Shaping a minibinder against a DUF4397 domain

The binder covers a patch of short strands and loops on a DUF4397 domain-containing protein from Alphaproteobacteria. The surface mixes aromatic rings, prolines, small side chains and exposed backbone. All structures and binding outcomes here are computed predictions, with nothing measured.

Target sequence: MTTLLPRDDDNTPNQPLRLKAGKAQSLSVTATSARNTTAFAADTRVIAVYATGPSFIRSGDSTVEAAATDHYLPGGTYLYLSLGQGKAGRDTHLAAIRVSADVTLYISEMA

Starting binder: SSEDELADLIMRNIMATFAQLAEATGDFEAALEQFGREIAEEVRKNPLMRRAFERFKETGGEDFSPRARERFVRLVEKFLRES

This is the structural model for those sequences.
Amino acid sequence: MTTLLPRDDDNTPNQPLRLKAGKAQSLSVTATSARNTTAFAADTRVIAVYATGPSFIRSGDSTVEAAATDHYLPGGTYLYLSLGQGKAGRDTHLAAIRVSADVTLYISEMA
Amino acid sequence: SSEDELADLIMRNIMATFAQLAEATGDFEAALEQFGREIAEEVRKNPLMRRAFERFKETGGEDFSPRARERFVRLVEKFLRES
């Protein structure tokens, strides 16, 4: 598996990302949209996500909900997502809903 | 209809994710097989996904080359027959 480094808004390569200690969590992804309860840390700009099967995902604020119209996340693949810039425009939560079967979605905050 | 609009948007999002994976890994054939297999499983299990795939076959993906679309469709159908 080849992992590409995320790029900033002007497509300039960033420094390698590191896992934040103690900032990994999992979501039970079912027919009802679920999201992380505690907002991502204020200095987190990128998250890594991985699900055990396909799901639909959406990032947003503490009220975000995922629906079948949102991004398709395939099973078995890591995806690195930017949460945006600045506190006013930065996403703090990731929501997910299942495609067909319940799956587990793993979220890691990156530094 | 709103159901058809939903179905088309779902496939557009799926195909966008496929394109990102193929680019990220540099291995179009592996990405195509992974997506074909996974979508076939979802089409079997989920009426909305089945509707989305059937519409994609009929209307085509505007953001996808006809050759790649045909290959994807054939793979999904092959995996549906094998299950």

The 83-residue binder lays its first helix along target A68 to P74, while its second helix and the following loop reach P54, V99 and S100. Each round makes its substitutions in the parent sequence, the best binder so far.

Is the I14->M variant predicted to bind the target worse? Yes, worse. I14, in the binder's first helix, rests against target Y72, whereas the variant cannot be placed reliably. Flexible methionine may support the ring less well than branched isoleucine.

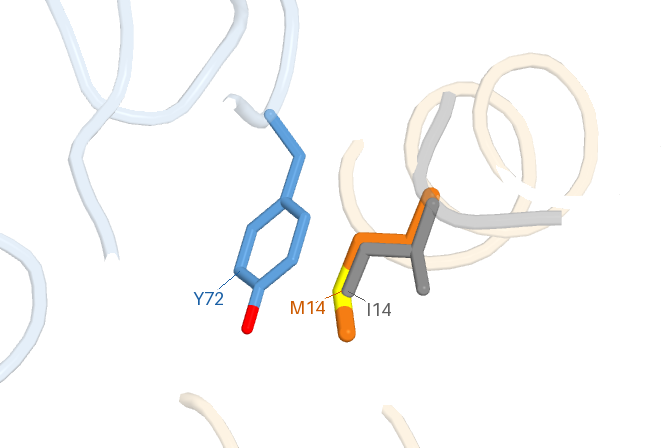
I14->M beside target Y72, with the old side chain gray, the new one orange and target residues blue. The close-ups each come from a single predicted structure, whose polar contacts are dashed; the text goes by what most predictions agree on, which may be fewer bonds.

How does E42->D look for predicted binding? Poor; it deteriorates. From the second helix, binder E42 lies against target P54 and V99 and hydrogen-bonds to S100. With aspartate, the binding geometry is uncertain. The charge is the same, so the shorter reach is a plausible cause.

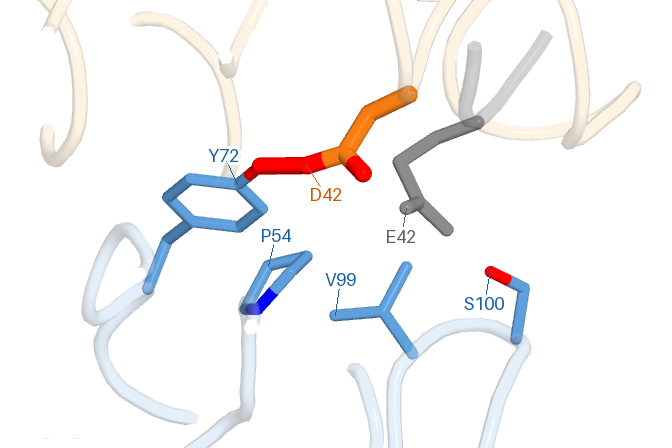
E42->D with target P54, Y72, V99 and S100.

Would swapping the parent sequence for the variant with E38->W and K45->L improve predicted binding? No, it is a setback, and no dependable complex emerges. Binder E38, in the second helix, touches target P54 and P74 and hydrogen-bonds to Y72 and the G75 backbone; loop residue K45 touches target S100. Tryptophan cannot accept hydrogen bonds as glutamate does, though either substitution could be responsible.

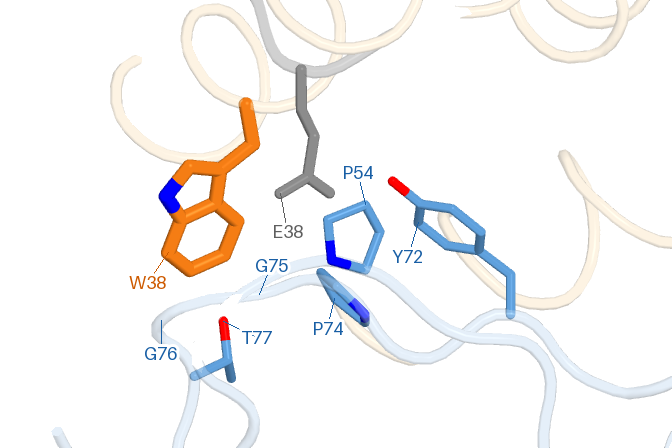
E38->W with target P54, Y72, P74 and G75.

True or false: M49->I strengthens predicted binding. True, it improves, and I49 joins the parent sequence. Both side chains meet target V99 from the third helix, and binder Q34 actually loses its hydrogen bond to target T77. The contacts do not explain the gain, although stiffer isoleucine may fit valine more snugly.

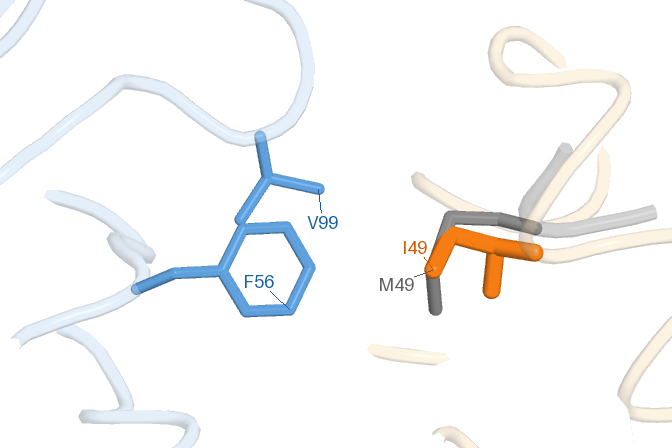
M49->I with target F56 and V99.

Is predicted binding impaired by T17->N with K45->T? Yes, severely, and the variant finds no convincing position. Binder T17, in the first helix, hydrogen-bonds to the backbone of target Y72 and touches P74, while K45 only grazes target S100. Asparagine may be awkward so near the target backbone, but the two effects cannot be separated.

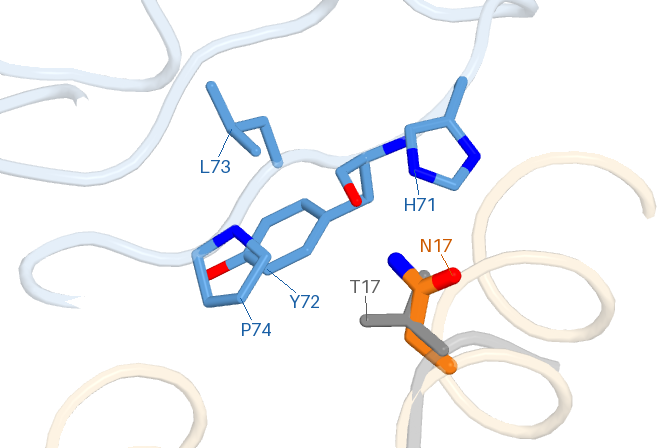
T17->N overlaid on the parent's pose, with target H71, Y72, L73 and P74.

Is the I10->V variant expected to bind worse? No, better, so V10 is carried forward. In the current parent, this first-helix isoleucine contacts only target A68; valine contacts both A68 and F56. Removing one carbon may let the helix settle closer to these nonpolar residues.

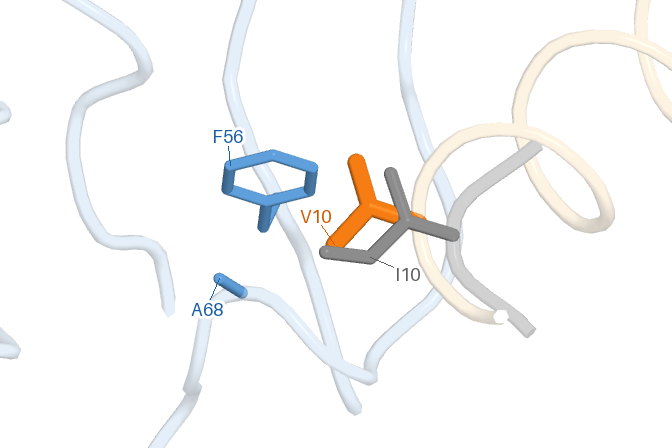
I10->V with target F56 and A68.

How does F28->T with E38->K look in the model? Very poor; binding deteriorates sharply, leaving no trustworthy pose. Lysine reverses the charge at binder position 38 and cannot accept the hydrogen bonds available to glutamate around target Y72 and G75. F28, also in the second helix, has no lasting target contact, but its loss could unsettle the binder's fold.

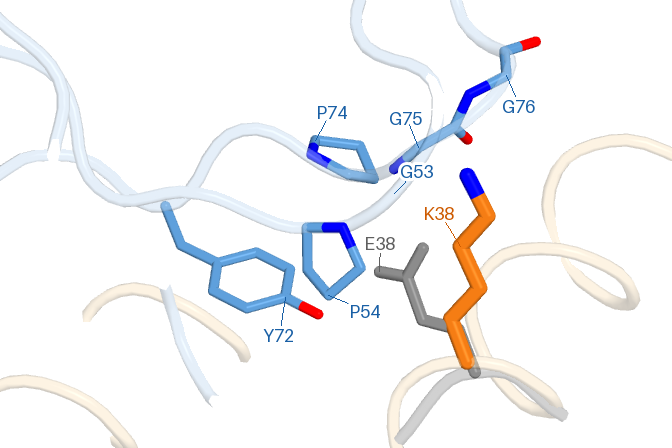
E38->K overlaid on the parent's pose, with target P54, Y72, P74 and G75.

Would adopting L9->F and I14->V improve predicted binding? No, it is a large setback, with the binder's placement unresolved. In the parent's first helix, L9 leans on target T69 and I14 on Y72. Phenylalanine may crowd the former contact, or valine may fall short of the latter.

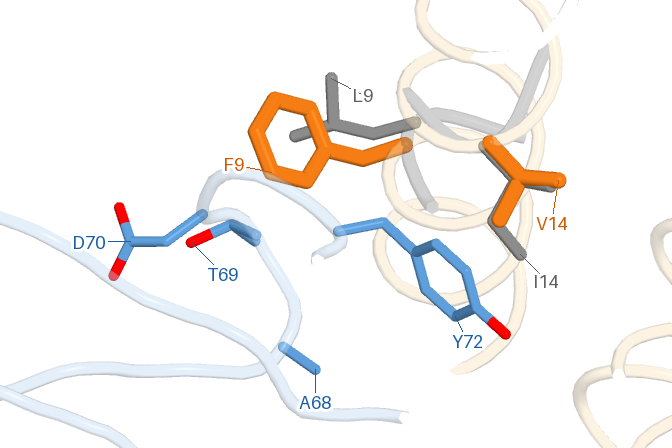
L9->F and I14->V overlaid on the parent's pose, with target A68, T69, D70 and Y72.

True or false: N46->T strengthens binding in the model. False; binding gets weaker. In the loop after the binder's second helix, N46 hydrogen-bonds to target S100 and the V99 backbone, whereas threonine merely brushes them. Those bonds need not be the whole explanation, since a branched side chain may also strain the loop.

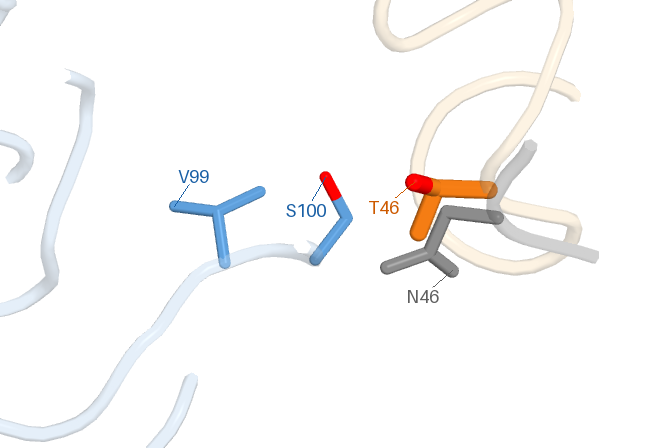
N46->T with target V99 and S100.

Is modelled binding impaired by E42->H? Yes, greatly, and the variant has no well-defined pose. Histidine puts a rigid, mostly neutral ring where binder E42 extends past target P54 and V99 to bond with S100. As with aspartate, the reach and shape probably do not match the site.

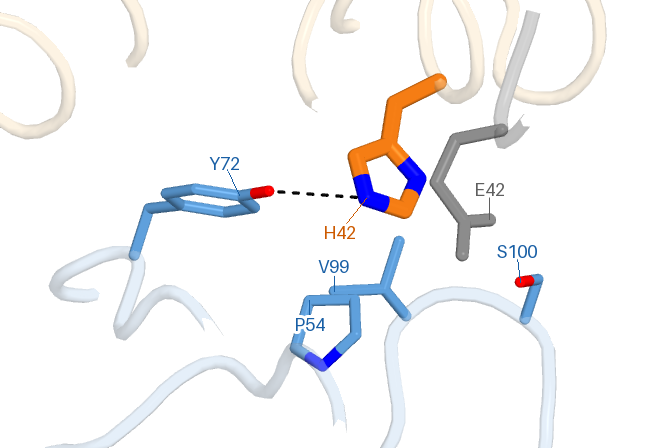
E42->H with target P54, Y72, V99 and S100.

Is the variant with T17->A and L21->Q predicted to bind worse? No, better, and both enter the parent sequence. Binder A17 rests on target Y72, giving up threonine's backbone hydrogen bond and P74 contact. One helical turn along, Q21 reaches target T77, which leucine did not steadily touch, and binder Q34 regains its bond to T77. Threonine's bond is thus dispensable here, though neither substitution can be credited alone.

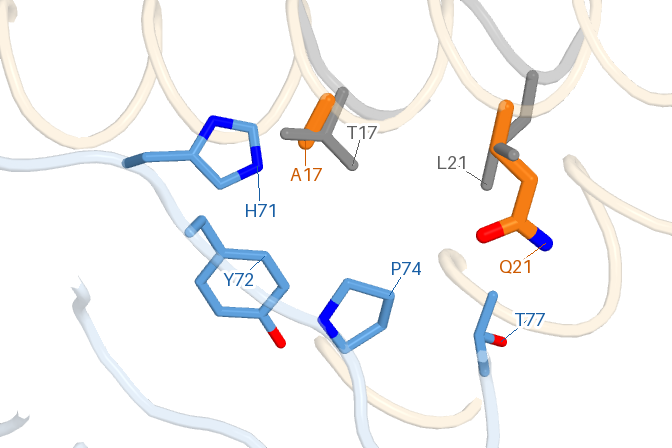
T17->A and L21->Q with target H71, Y72, P74 and T77.

How does N46->S with L75->A look for predicted binding? Promising: it improves, and both are kept. Binder S46 only skims target V99 and S100, losing asparagine's hydrogen bonds, and K45 leaves S100. Meanwhile binder N13 gains a bond to the backbone of target D70. Position 75, in the fourth helix, has no steady target contact either way. Because threonine lost the same bonds at position 46 and fared worse, they cannot explain both results; serine may suit the loop better, or A75 may help indirectly.

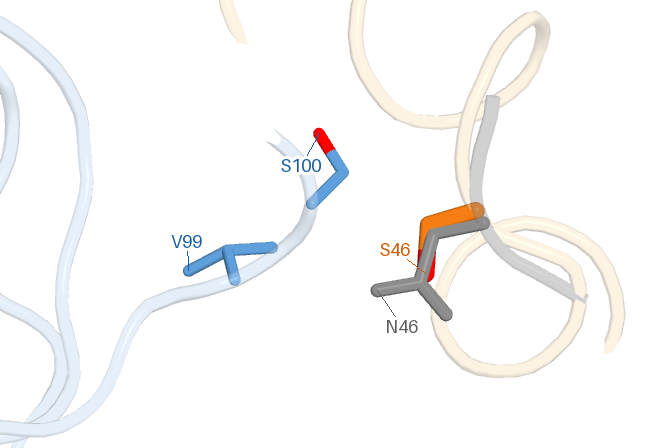
N46->S with target V99 and S100.

Would replacing the parent sequence with the E42->Y variant improve expected binding? No, it is a major setback, and the model cannot settle on a complex. Tyrosine has a hydroxyl, but its bulky ring probably cannot reproduce binder E42's fit against target P54, V99 and S100. Shorter and ring-shaped replacements alike fare worse than glutamate.

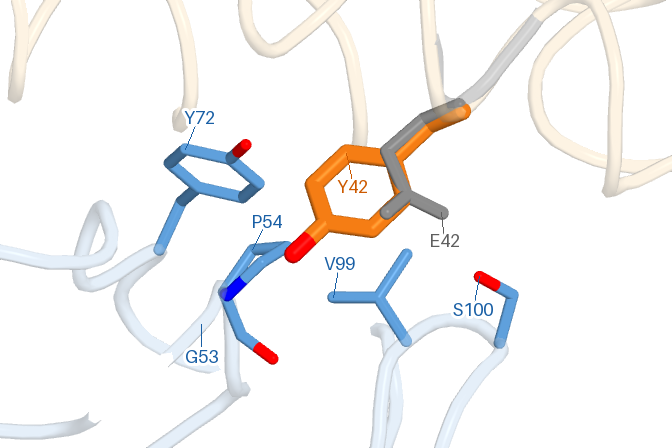
E42->Y overlaid on the parent's pose, with target P54, Y72, V99 and S100.

True or false: L48->V strengthens computed binding. False; binding gets much weaker. Binder L48, in the third helix, has only a glancing contact with target A68. Valine loses it, and binder V10 also loses both F56 and A68. Leucine may therefore brace the neighbouring interface, mattering more than its own contact suggests.

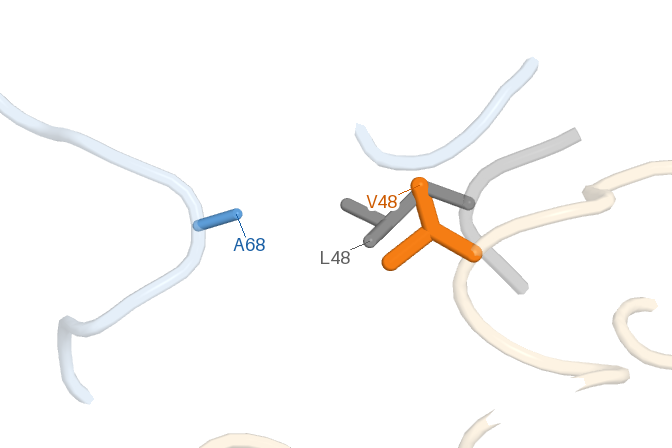
L48->V with target A68.

Is predicted binding impaired by L6->E with R69->K? No, it is about the same, and the parent sequence stands. Near the start of the binder's first helix, leucine and glutamate both sit at the fringe of target A68 and T69, where a charge can presumably stay in water. Binder position 69, in the fourth helix, remains positive and makes no steady target contact.

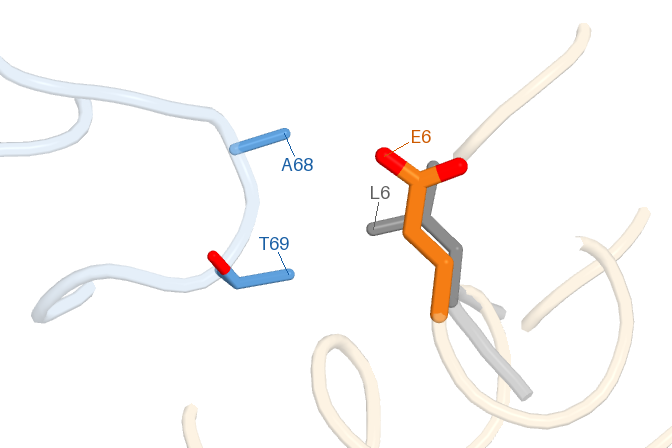
L6->E with target A68 and T69.

Is the variant with F35->M and S46->W expected to bind worse? Yes, far worse, with no credible docked arrangement. Binder F35, in the second helix, lies against target Y72 and P74, and methionine lacks its flat aromatic face. Tryptophan adds considerable bulk where S46 just reaches target V99 and S100. Either could disrupt the fit.

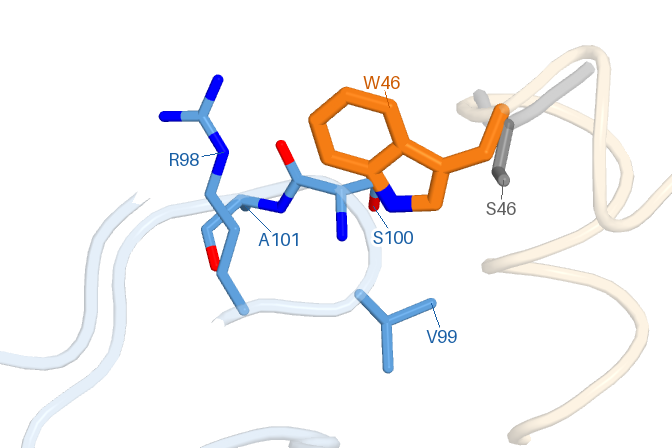
S46->W overlaid on the parent's pose, with target R98, V99, S100 and A101.

How does L6->A look for predicted binding? Poor; it deteriorates. Binder A6 keeps a faint touch on target T69 but none on A68, and binder V10 shifts from F56 and A68 to T69. Since the glutamate variant held up, side-chain length may matter more here than hydrophobicity.

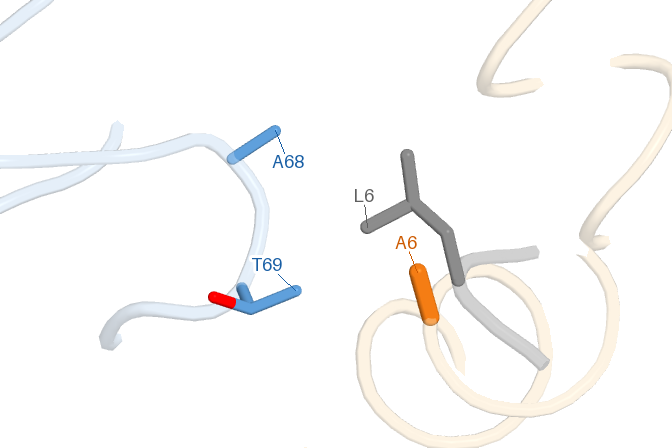
L6->A with target A68 and T69.

The best design overall carries I10->V, T17->A, L21->Q, N46->S, M49->I and L75->A. It is predicted to bind far better than the starting binder, with a confidently modelled interface.

Final binder: SSEDELADLVMRNIMAAFAQQAEATGDFEAALEQFGREIAEEVRKSPLIRRAFERFKETGGEDFSPRARERFVRAVEKFLRES

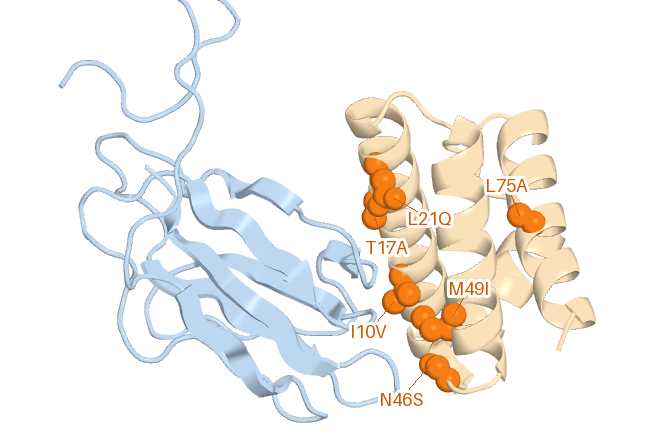
The whole final complex, with the target pale blue, the binder pale orange and side chains that differ from the start as orange spheres.

The predictions favor nonpolar cover for target Y72, supplied by binder I14, A17, F35 and I39. Compact branched side chains suit the flanks, with binder V10 on target F56 and A68 and binder I49 on target V99, while binder L9 covers target T69.

Polar contacts surround this centre. The predictions favor glutamate at binder position 42, reaching target S100, and, on evidence from paired substitutions only, at 38, bonding to target Y72 and G75. Binder N13 holds the backbone of target T69 and D70, while binder Q21 and Q34 meet target T77.

The changes to avoid, by these predictions, are a shorter or ring-shaped side chain at binder position 42, methionine at 14, threonine at 46, and trimming L48 to valine or L6 to alanine, both of which pull V10 off target F56 and A68.